The starting design was a nanobody directed at an anti-sigma factor antagonist from Micrococcaceae, whose sequence here may represent only one domain of the protein.

Target sequence: MQFEVEPTGGDGAVIRLSGRLNMIAAPLFRELVTRIVDQEGRTRIVVDLAGTDFMDSTGLGALISGLKTTRLAGGDLRIAQACAGGTCGGHDR

Starting nanobody: QVQLQESGGGLVQPGGSLRLSCAASGSISGIDFMGWYRQPPGKQREWVATIFSGGVIIYADSVKGRFAISRDNAKNTVYLQMNDLKPEDTAVYYCNALLGDDDSWGQGTQVTVSS

Modelled complex:
Amino acid sequence: MQFEVEPTGGDGAVIRLSGRLNMIAAPLFRELVTRIVDQEGRTRIVVDLAGTDFMDSTGLGALISGLKTTRLAGGDLRIAQACAGGTCGGHDR
Amino acid sequence: QVQLQESGGGLVQPGGSLRLSCAASGSISGIDFMGWYRQPPGKQREWVATIFSGGVIIYADSVKGRFAISRDNAKNTVYLQMNDLKPEDTAVYYCNALLGDDDSWGQGTQVTVSS
């Protein structure tokens, strides 16, 4: 699992996930969101799942935790992916 | 204070299909996501599928290619189309929604896959 972070504006970031968001990656994602919020002050996050090819309940829990972390800091977390409406193969935002 | 009501459960033979519905009502402005979990007999509840407010869909690996989640925004209703059903899909299926810090759950609908 790899995370690519792109700052956007003064208080935003995009996190691009590649690989599997599972039991191993989920705590790393939680730590990443916490660092972006607490240390960089970026509270408006978009998580792009286009490169994610596996998800389980631990991965979903990490996304929910990230949403709560950003909202406690006065921001938000949004999910983006090209795979809306089915299996991964199309783009719709 | 989102209220969720599941429907569509029942008894079906292996290889069959079933469509579950989950209608959201009450204070539904700003729902972050809706989705499905299931609890097989004697096992812990497990995640099945989620649709986020922006339309992004994710599935547990065990149901990819067989189940399809969809949403009717006008009715605030989420559907789970279950195809090629197997005995291991037998479970109580729960609808779930997140609004702010609050998780909301339905009462569940039983799906039984048996010959």
């Amino acid at each position: 699992m790899q995370f690519e972070v792109e700052p956007t504006g003064g208080d935003g970031a995009v996190i691009r996930l590649s690989g599997r968001l599972n039991m191993i990656a989920a705590p790393l994602f939680r730590e990443l969101v916490t660092r972006i919020v607490d240390q960089e002050g970026r509270t408006r996050i978009v998580v792009d799942l286009a490169g994610t090819d596996f998800m389980d309940s631990t991965g979903l829990g990490a996304l929910i935790s990230g949403l709560k972390t950003t909202r406690l800091a006065g921001g938000d977390l949004r999910i983006a992916q090209a795979c809306a409406g089915g299996t991964c193969g199309g783009h719709d935002r | 204070q989102v209220q969720l009501q599941e429907s569509g459960g029942g008894l079906v033979q292996p290889g069959g299909s079933l469509r579950l519905s989950c209608a959201a009502s009450g204070s539904i402005s700003g729902i972050d996501f809706m989705g499905w979990y299931r609890q097989p007999p004697g096992k812990q509840r497990e995640w099945v599928a989620t649709i986020f407010s922006g339309g992004v869909i994710i599935y547990a690996d065990s149901v990819k290619g067989r189940f399809a989640i969809s949403r009717d925004n006008a009715k605030n209703t989420v559907y789970l189309q279950m195809n090629d059903l197997k005995p291991e899909d037998t479970a109580v299926y729960y609808c779930n929604a997140l609004l702010g810090d609050d998780d909301s759950w339905g009462q569940g609908t039983q799906v039984t896959v048996s010959s």

All structures and binding effects described here were predicted by computation, and none was measured. Residues are numbered sequentially along each chain, without an antibody numbering scheme.

The nanobody lay against a largely hydrophobic surface of helix, strand and loop. In CDR1, Asp32 rested on target Leu67 and formed a salt bridge with Arg71, while Phe33 met Ile64. In CDR2, Phe52 packed against target Ile79, Val56 against Ile79, Ala80 and Gln81, and Ile58 against Met55. From the framework, Trp47 covered target Met55, Asp56, Ser57 and Leu60, and Asp61 lay against Phe54. Each round altered the best design so far, called the parent.

## Round 1: Phe52Leu

The Phe52Leu change in CDR2 was predicted to hurt binding severely. Phenylalanine had packed against Ile79 on a target strand, whereas the leucine variant could not be placed with confidence. Leucine is also hydrophobic, so the ring's size or flat shape probably mattered.

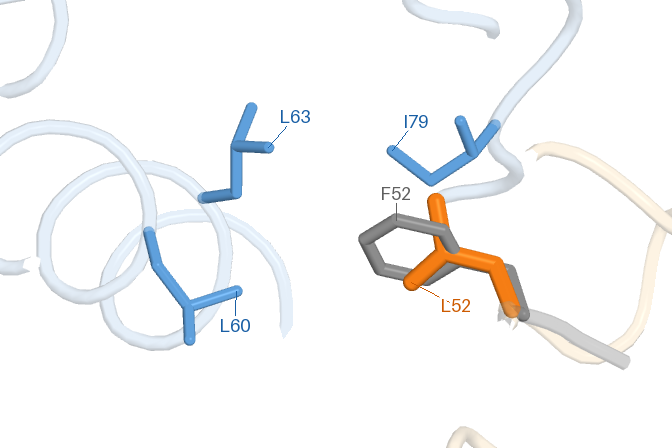
Phe52Leu laid onto the parent's pose near target Leu60, Leu63 and Ile79, with the old side chain gray, the new one orange and target residues blue. Throughout, dashed lines are the polar contacts of just the one model drawn; the text goes by what most predictions agree on, which may be fewer bonds.

## Round 2: Asp101Ser

With Asp101Ser in CDR3, predicted affinity was neither gained nor lost, and the parent stayed. Aspartate and serine alike only grazed target Lys68, suggesting that the negative charge contributed little in this design.

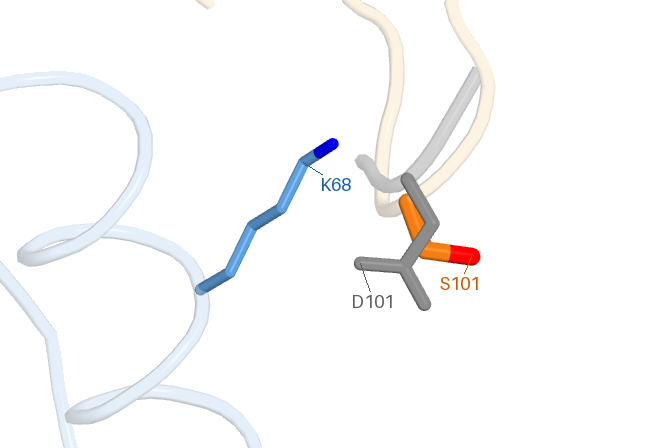
Asp101Ser beside target Lys68.

## Round 3: Val56Ala

For Val56Ala in CDR2, computed binding was about level with the parent, which was retained. Alanine kept the contact with target Ile79 but no longer reached Ala80 or Gln81. A new backbone hydrogen bond from binder residue 57 to target Gln81 may have offset that loss.

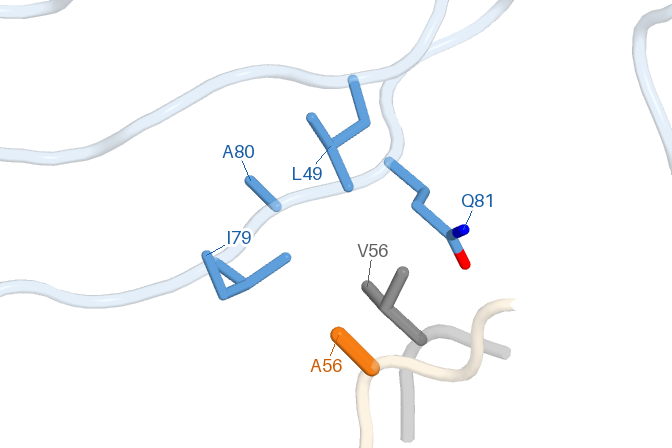
Val56Ala with target Leu49, Ile79, Ala80 and Gln81.

## Round 4: Ile58Val

The Ile58Val change in CDR2 was predicted to help binding, and this variant became the parent. Both side chains packed against Met55 in a target loop. Valine is one carbon shorter and may have fitted more comfortably, although the contacts showed no difference.

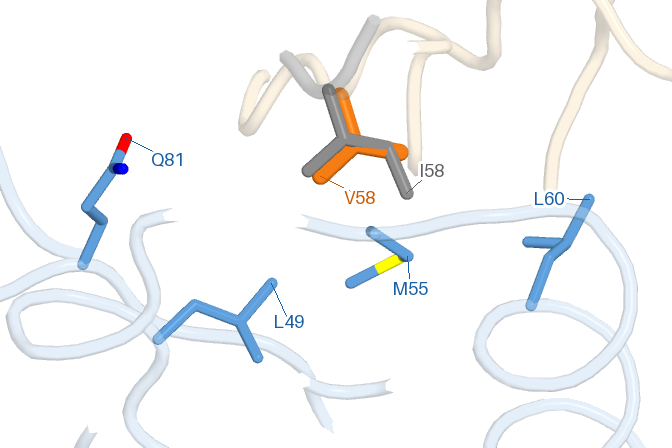
Ile58Val with target Leu49, Met55, Leu60 and Gln81.

## Round 5: Ser53Asn

Ser53Asn left predicted affinity essentially where it was and was not kept. Neither polar side chain at this CDR2 position made lasting contact with the target.

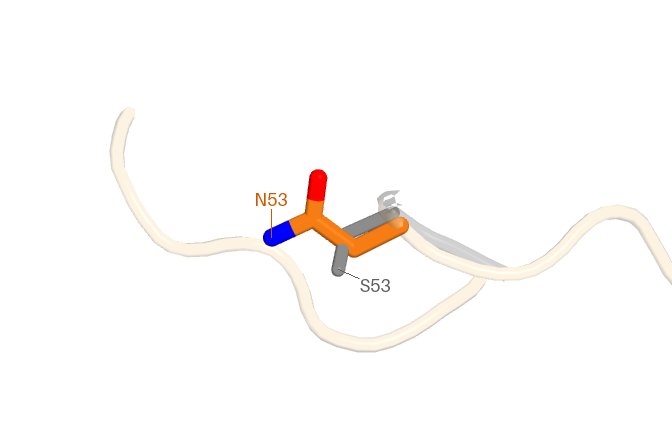
Ser53Asn, with no target residue near enough to draw.

## Round 6: Phe52Leu

When Phe52Leu was tried alongside Val58, computed binding was far weaker than the parent's. The ring now bridged target Leu60 and Ile79, and replacing it again left no reliable model of the complex. Leucine presumably could not fill the same space between helix and strand.

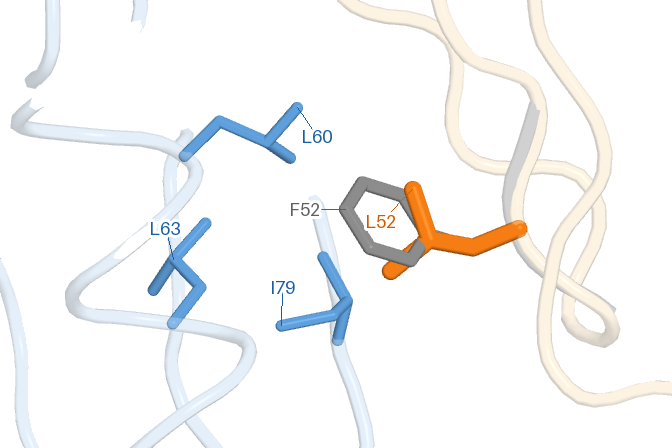
Phe52Leu laid onto the parent's pose near target Leu60, Leu63 and Ile79.

## Round 7: Ile57Thr

The Ile57Thr change in CDR2 was predicted to strengthen binding and was carried forward. Neither residue touched the target consistently, but binder Phe33 gained contacts with target Leu60 and Leu67, and binder Phe52 reached Leu63. Threonine keeps isoleucine's branching near the backbone while being smaller and more polar, and it may have acted indirectly on how the loop settled.

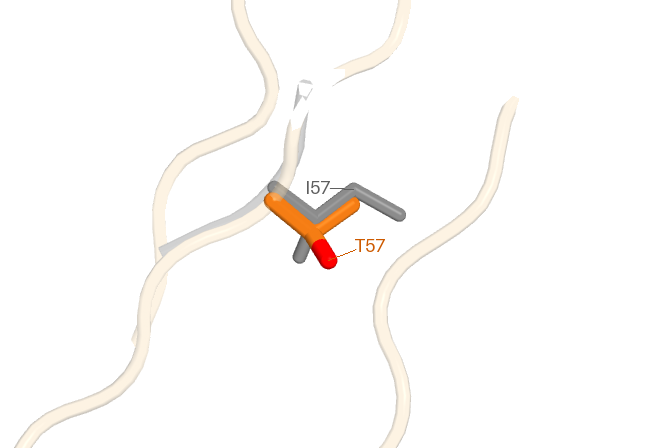
Ile57Thr, with no target residue near enough to draw.

## Round 8: Gly54Ser

As a result of Gly54Ser in CDR2, predicted affinity neither rose nor fell appreciably, and glycine was retained. Glycine had no stable contact, whereas serine formed a hydrogen bond to the backbone of target Ile79. Such a bond may gain little when it merely replaces bonds to water.

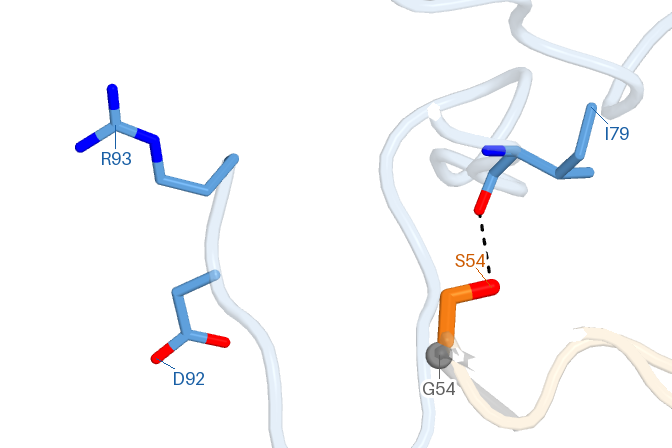
Gly54Ser with target Ile79, Asp92 and Arg93.

## Round 9: Ser53Asn

For Ser53Asn on the Thr57 parent, computed binding was about the same, and serine stayed. Asparagine brushed target Arg78 and Ile79, which serine had not done, but the contact was apparently too light to matter.

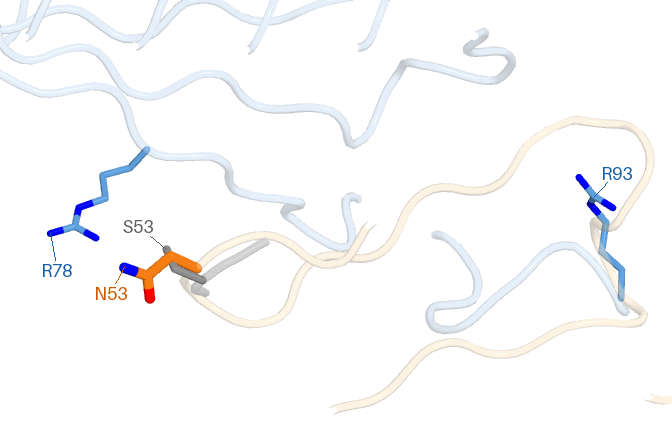
Ser53Asn with target Arg78 and Arg93.

## Round 10: Gly54Asn

The Gly54Asn change was predicted to hurt binding greatly. Glycine had made no regular contact, yet the asparagine variant gave no dependable pose. Since serine was tolerated, the larger amide may have crowded the target near Ile79 or disturbed the CDR2 turn.

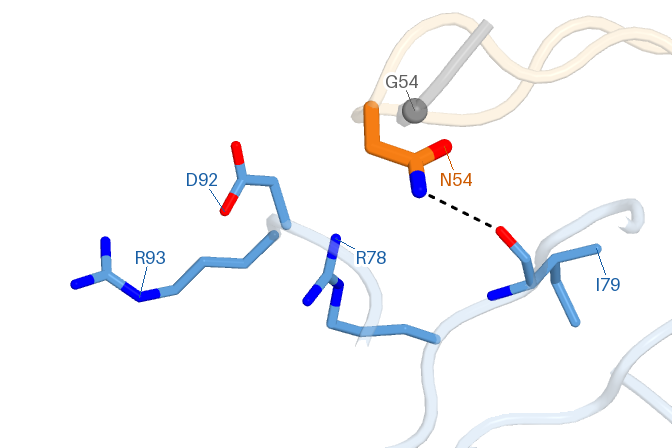
Gly54Asn with target Arg78, Ile79, Asp92 and Arg93.

## Round 11: Val58Ile

As a result of Val58Ile, predicted affinity was lost, and valine was kept. Both residues again lay against target Met55. This reversal of round 4 showed that the preference for the shorter side chain persisted with Thr57 present.

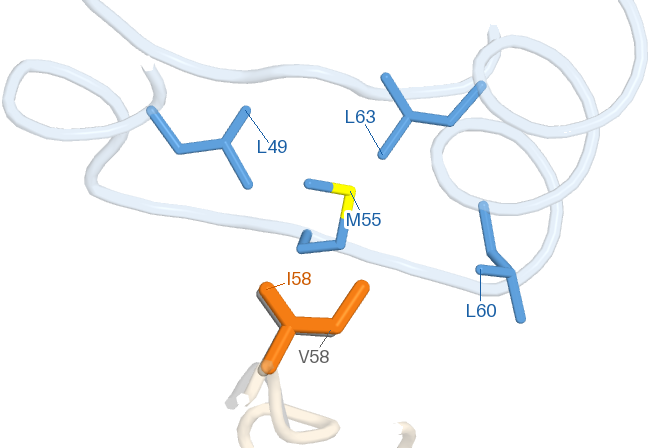
Val58Ile with target Leu49, Met55, Leu60 and Leu63.

## Round 12: Thr50Ala

For Thr50Ala in CDR2, computed binding was weakened relative to the parent. Threonine had packed against Leu60 on the target helix, which alanine scarcely reached, and binder Phe33 also lost its contact with target Leu67. Threonine's extra bulk probably filled space beside the helix.

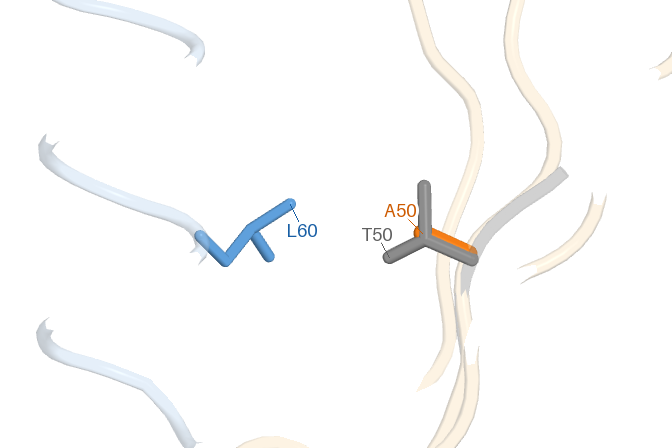
Thr50Ala beside target Leu60.

## Round 13: Phe33Leu

The Phe33Leu change in CDR1 was predicted to help binding, and the variant became the parent. Phenylalanine had spread over target Leu60, Leu63, Ile64 and Leu67, while leucine met only Ile64. Binder Phe52 also lost touch with target Leu63. The contacts do not explain the gain, though a smaller, more flexible side chain may have sat against the helix with less strain.

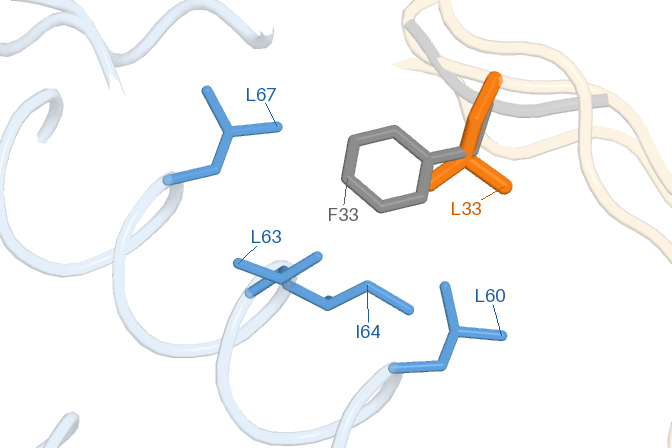
Phe33Leu with target Leu60, Leu63, Ile64 and Leu67.

## Round 14: Gly54Ser

On the Leu33 parent, Gly54Ser brought no clear gain or loss of predicted affinity and was not adopted. Serine again supplied a hydrogen bond to the backbone of target Ile79, which glycine lacked, and again the bond appeared dispensable.

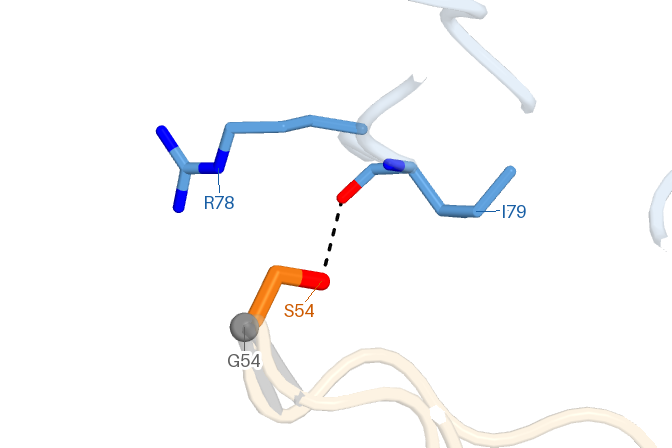
Gly54Ser with target Arg78 and Ile79.

## Round 15: Ser53Asn

With Ser53Asn, computed binding once more matched the parent, which was retained. Neither residue held a contact with the target, consistent with a position at the edge of the interface.

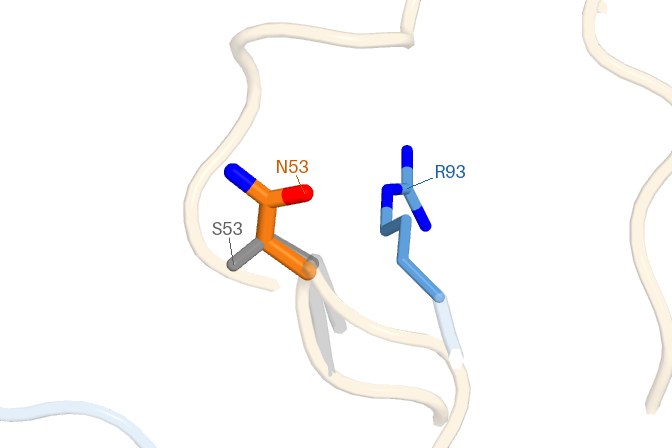
Ser53Asn near target Arg93.

## Round 16: Val58Ala

The Val58Ala change was predicted to weaken binding sharply. Alanine still touched target Met55, as valine had, and binder Phe52 regained its contact with target Leu63. Together with the isoleucine results, this suggested a closely fitted space that alanine underfilled and isoleucine overfilled.

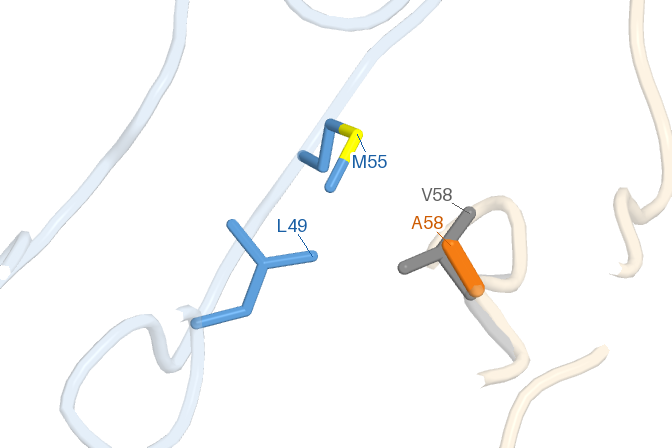
Val58Ala with target Leu49 and Met55.

## Round 17: Phe52Leu

As a result of Phe52Leu on the Leu33 parent, much predicted affinity was lost. Phenylalanine had spanned target Leu60 and Ile79, and the leucine variant again had no trustworthy pose. The apparent need for the ring had thus outlasted the changes around it.

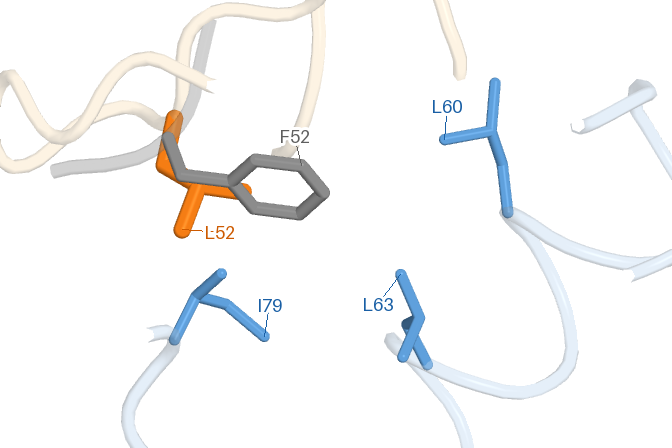
Phe52Leu laid onto the parent's pose near target Leu60, Leu63 and Ile79.

## Round 18: Leu33Ile

For Leu33Ile, computed binding was weaker than the parent's. Both isomers packed against target Ile64, so the contacts did not distinguish them. Isoleucine branches closer to the backbone, which may have suited the helix surface or the CDR1 conformation less well.

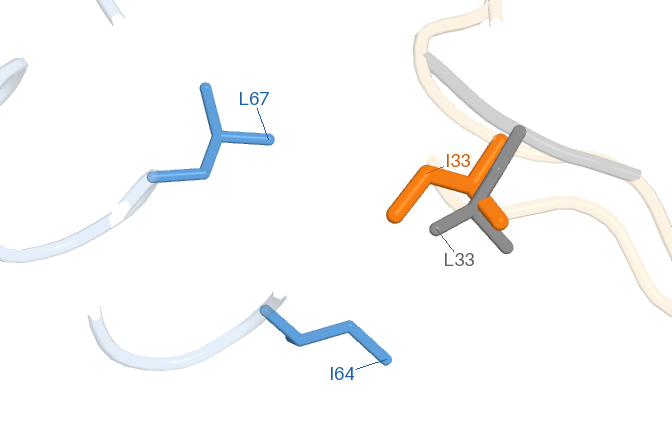
Leu33Ile with target Ile64 and Leu67.

## Round 19: Leu98Ser

The Leu98Ser change in CDR3 was predicted to hurt binding and was discarded. Leucine had packed against target Ile64, whereas the small, polar serine hardly touched it, probably leaving that hydrophobic side chain less well covered.

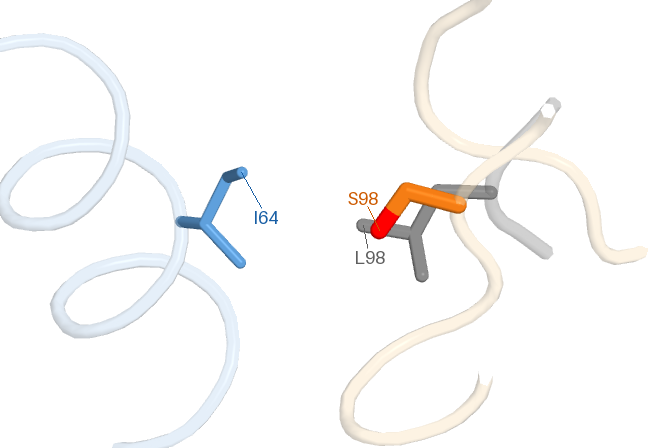
Leu98Ser beside target Ile64.

## The final design

The best design was the round 13 variant, carrying Phe33Leu + Ile57Thr + Ile58Val.

Final sequence: QVQLQESGGGLVQPGGSLRLSCAASGSISGIDLMGWYRQPPGKQREWVATIFSGGVTVYADSVKGRFAISRDNAKNTVYLQMNDLKPEDTAVYYCNALLGDDDSWGQGTQVTVSS

It was predicted to bind far better than the starting nanobody, and its interface was modelled with confidence. Around the hydrophobic centre, binder Asp32 kept its salt bridge with target Arg71, binder Asp101 formed one with target Lys68, and framework Lys64 made a hydrogen bond to the backbone of target Asp53.

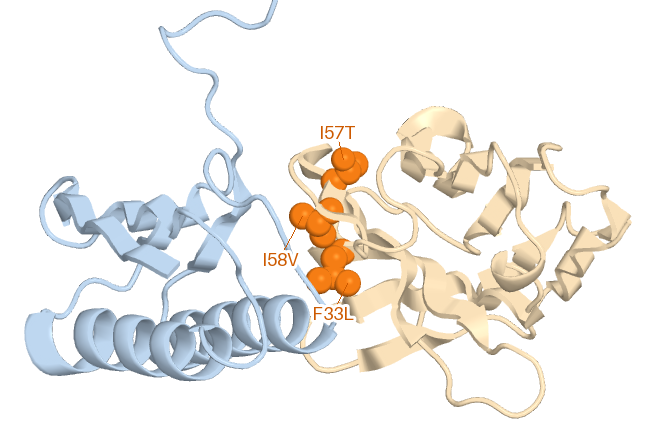
The final complex, with the target pale blue, the binder pale orange and the side chains that differ from the start as orange spheres.

## What the target wants from a binder

The predictions favored closely fitted hydrophobic side chains over target Met55, Leu60, Ile64 and Ile79. On the binder, this meant phenylalanine at 52 between Leu60 and Ile79, valine at 58 against Met55, threonine at 50 against Leu60, and leucines at 33 and 98 against Ile64. Threonine was preferred to isoleucine at 57, despite making no steady contact. Binder Trp47, Asp32 and Asp61 sat in both the starting and final interfaces but were never varied, so their importance remained untested.

The models tolerated asparagine at binder position 53, serine at 54 and alanine at 56. Serine at 101 was also neutral, though it was tried only before the salt bridge with Lys68 appeared. The changes most strongly disfavored were leucine at 52, asparagine at 54 and alanine at 58, followed by isoleucine at 33 or 58, alanine at 50 and serine at 98. Additional contacts did not reliably improve predicted binding, and the predictions instead favored side chains whose size and shape appeared to match the surface beneath them.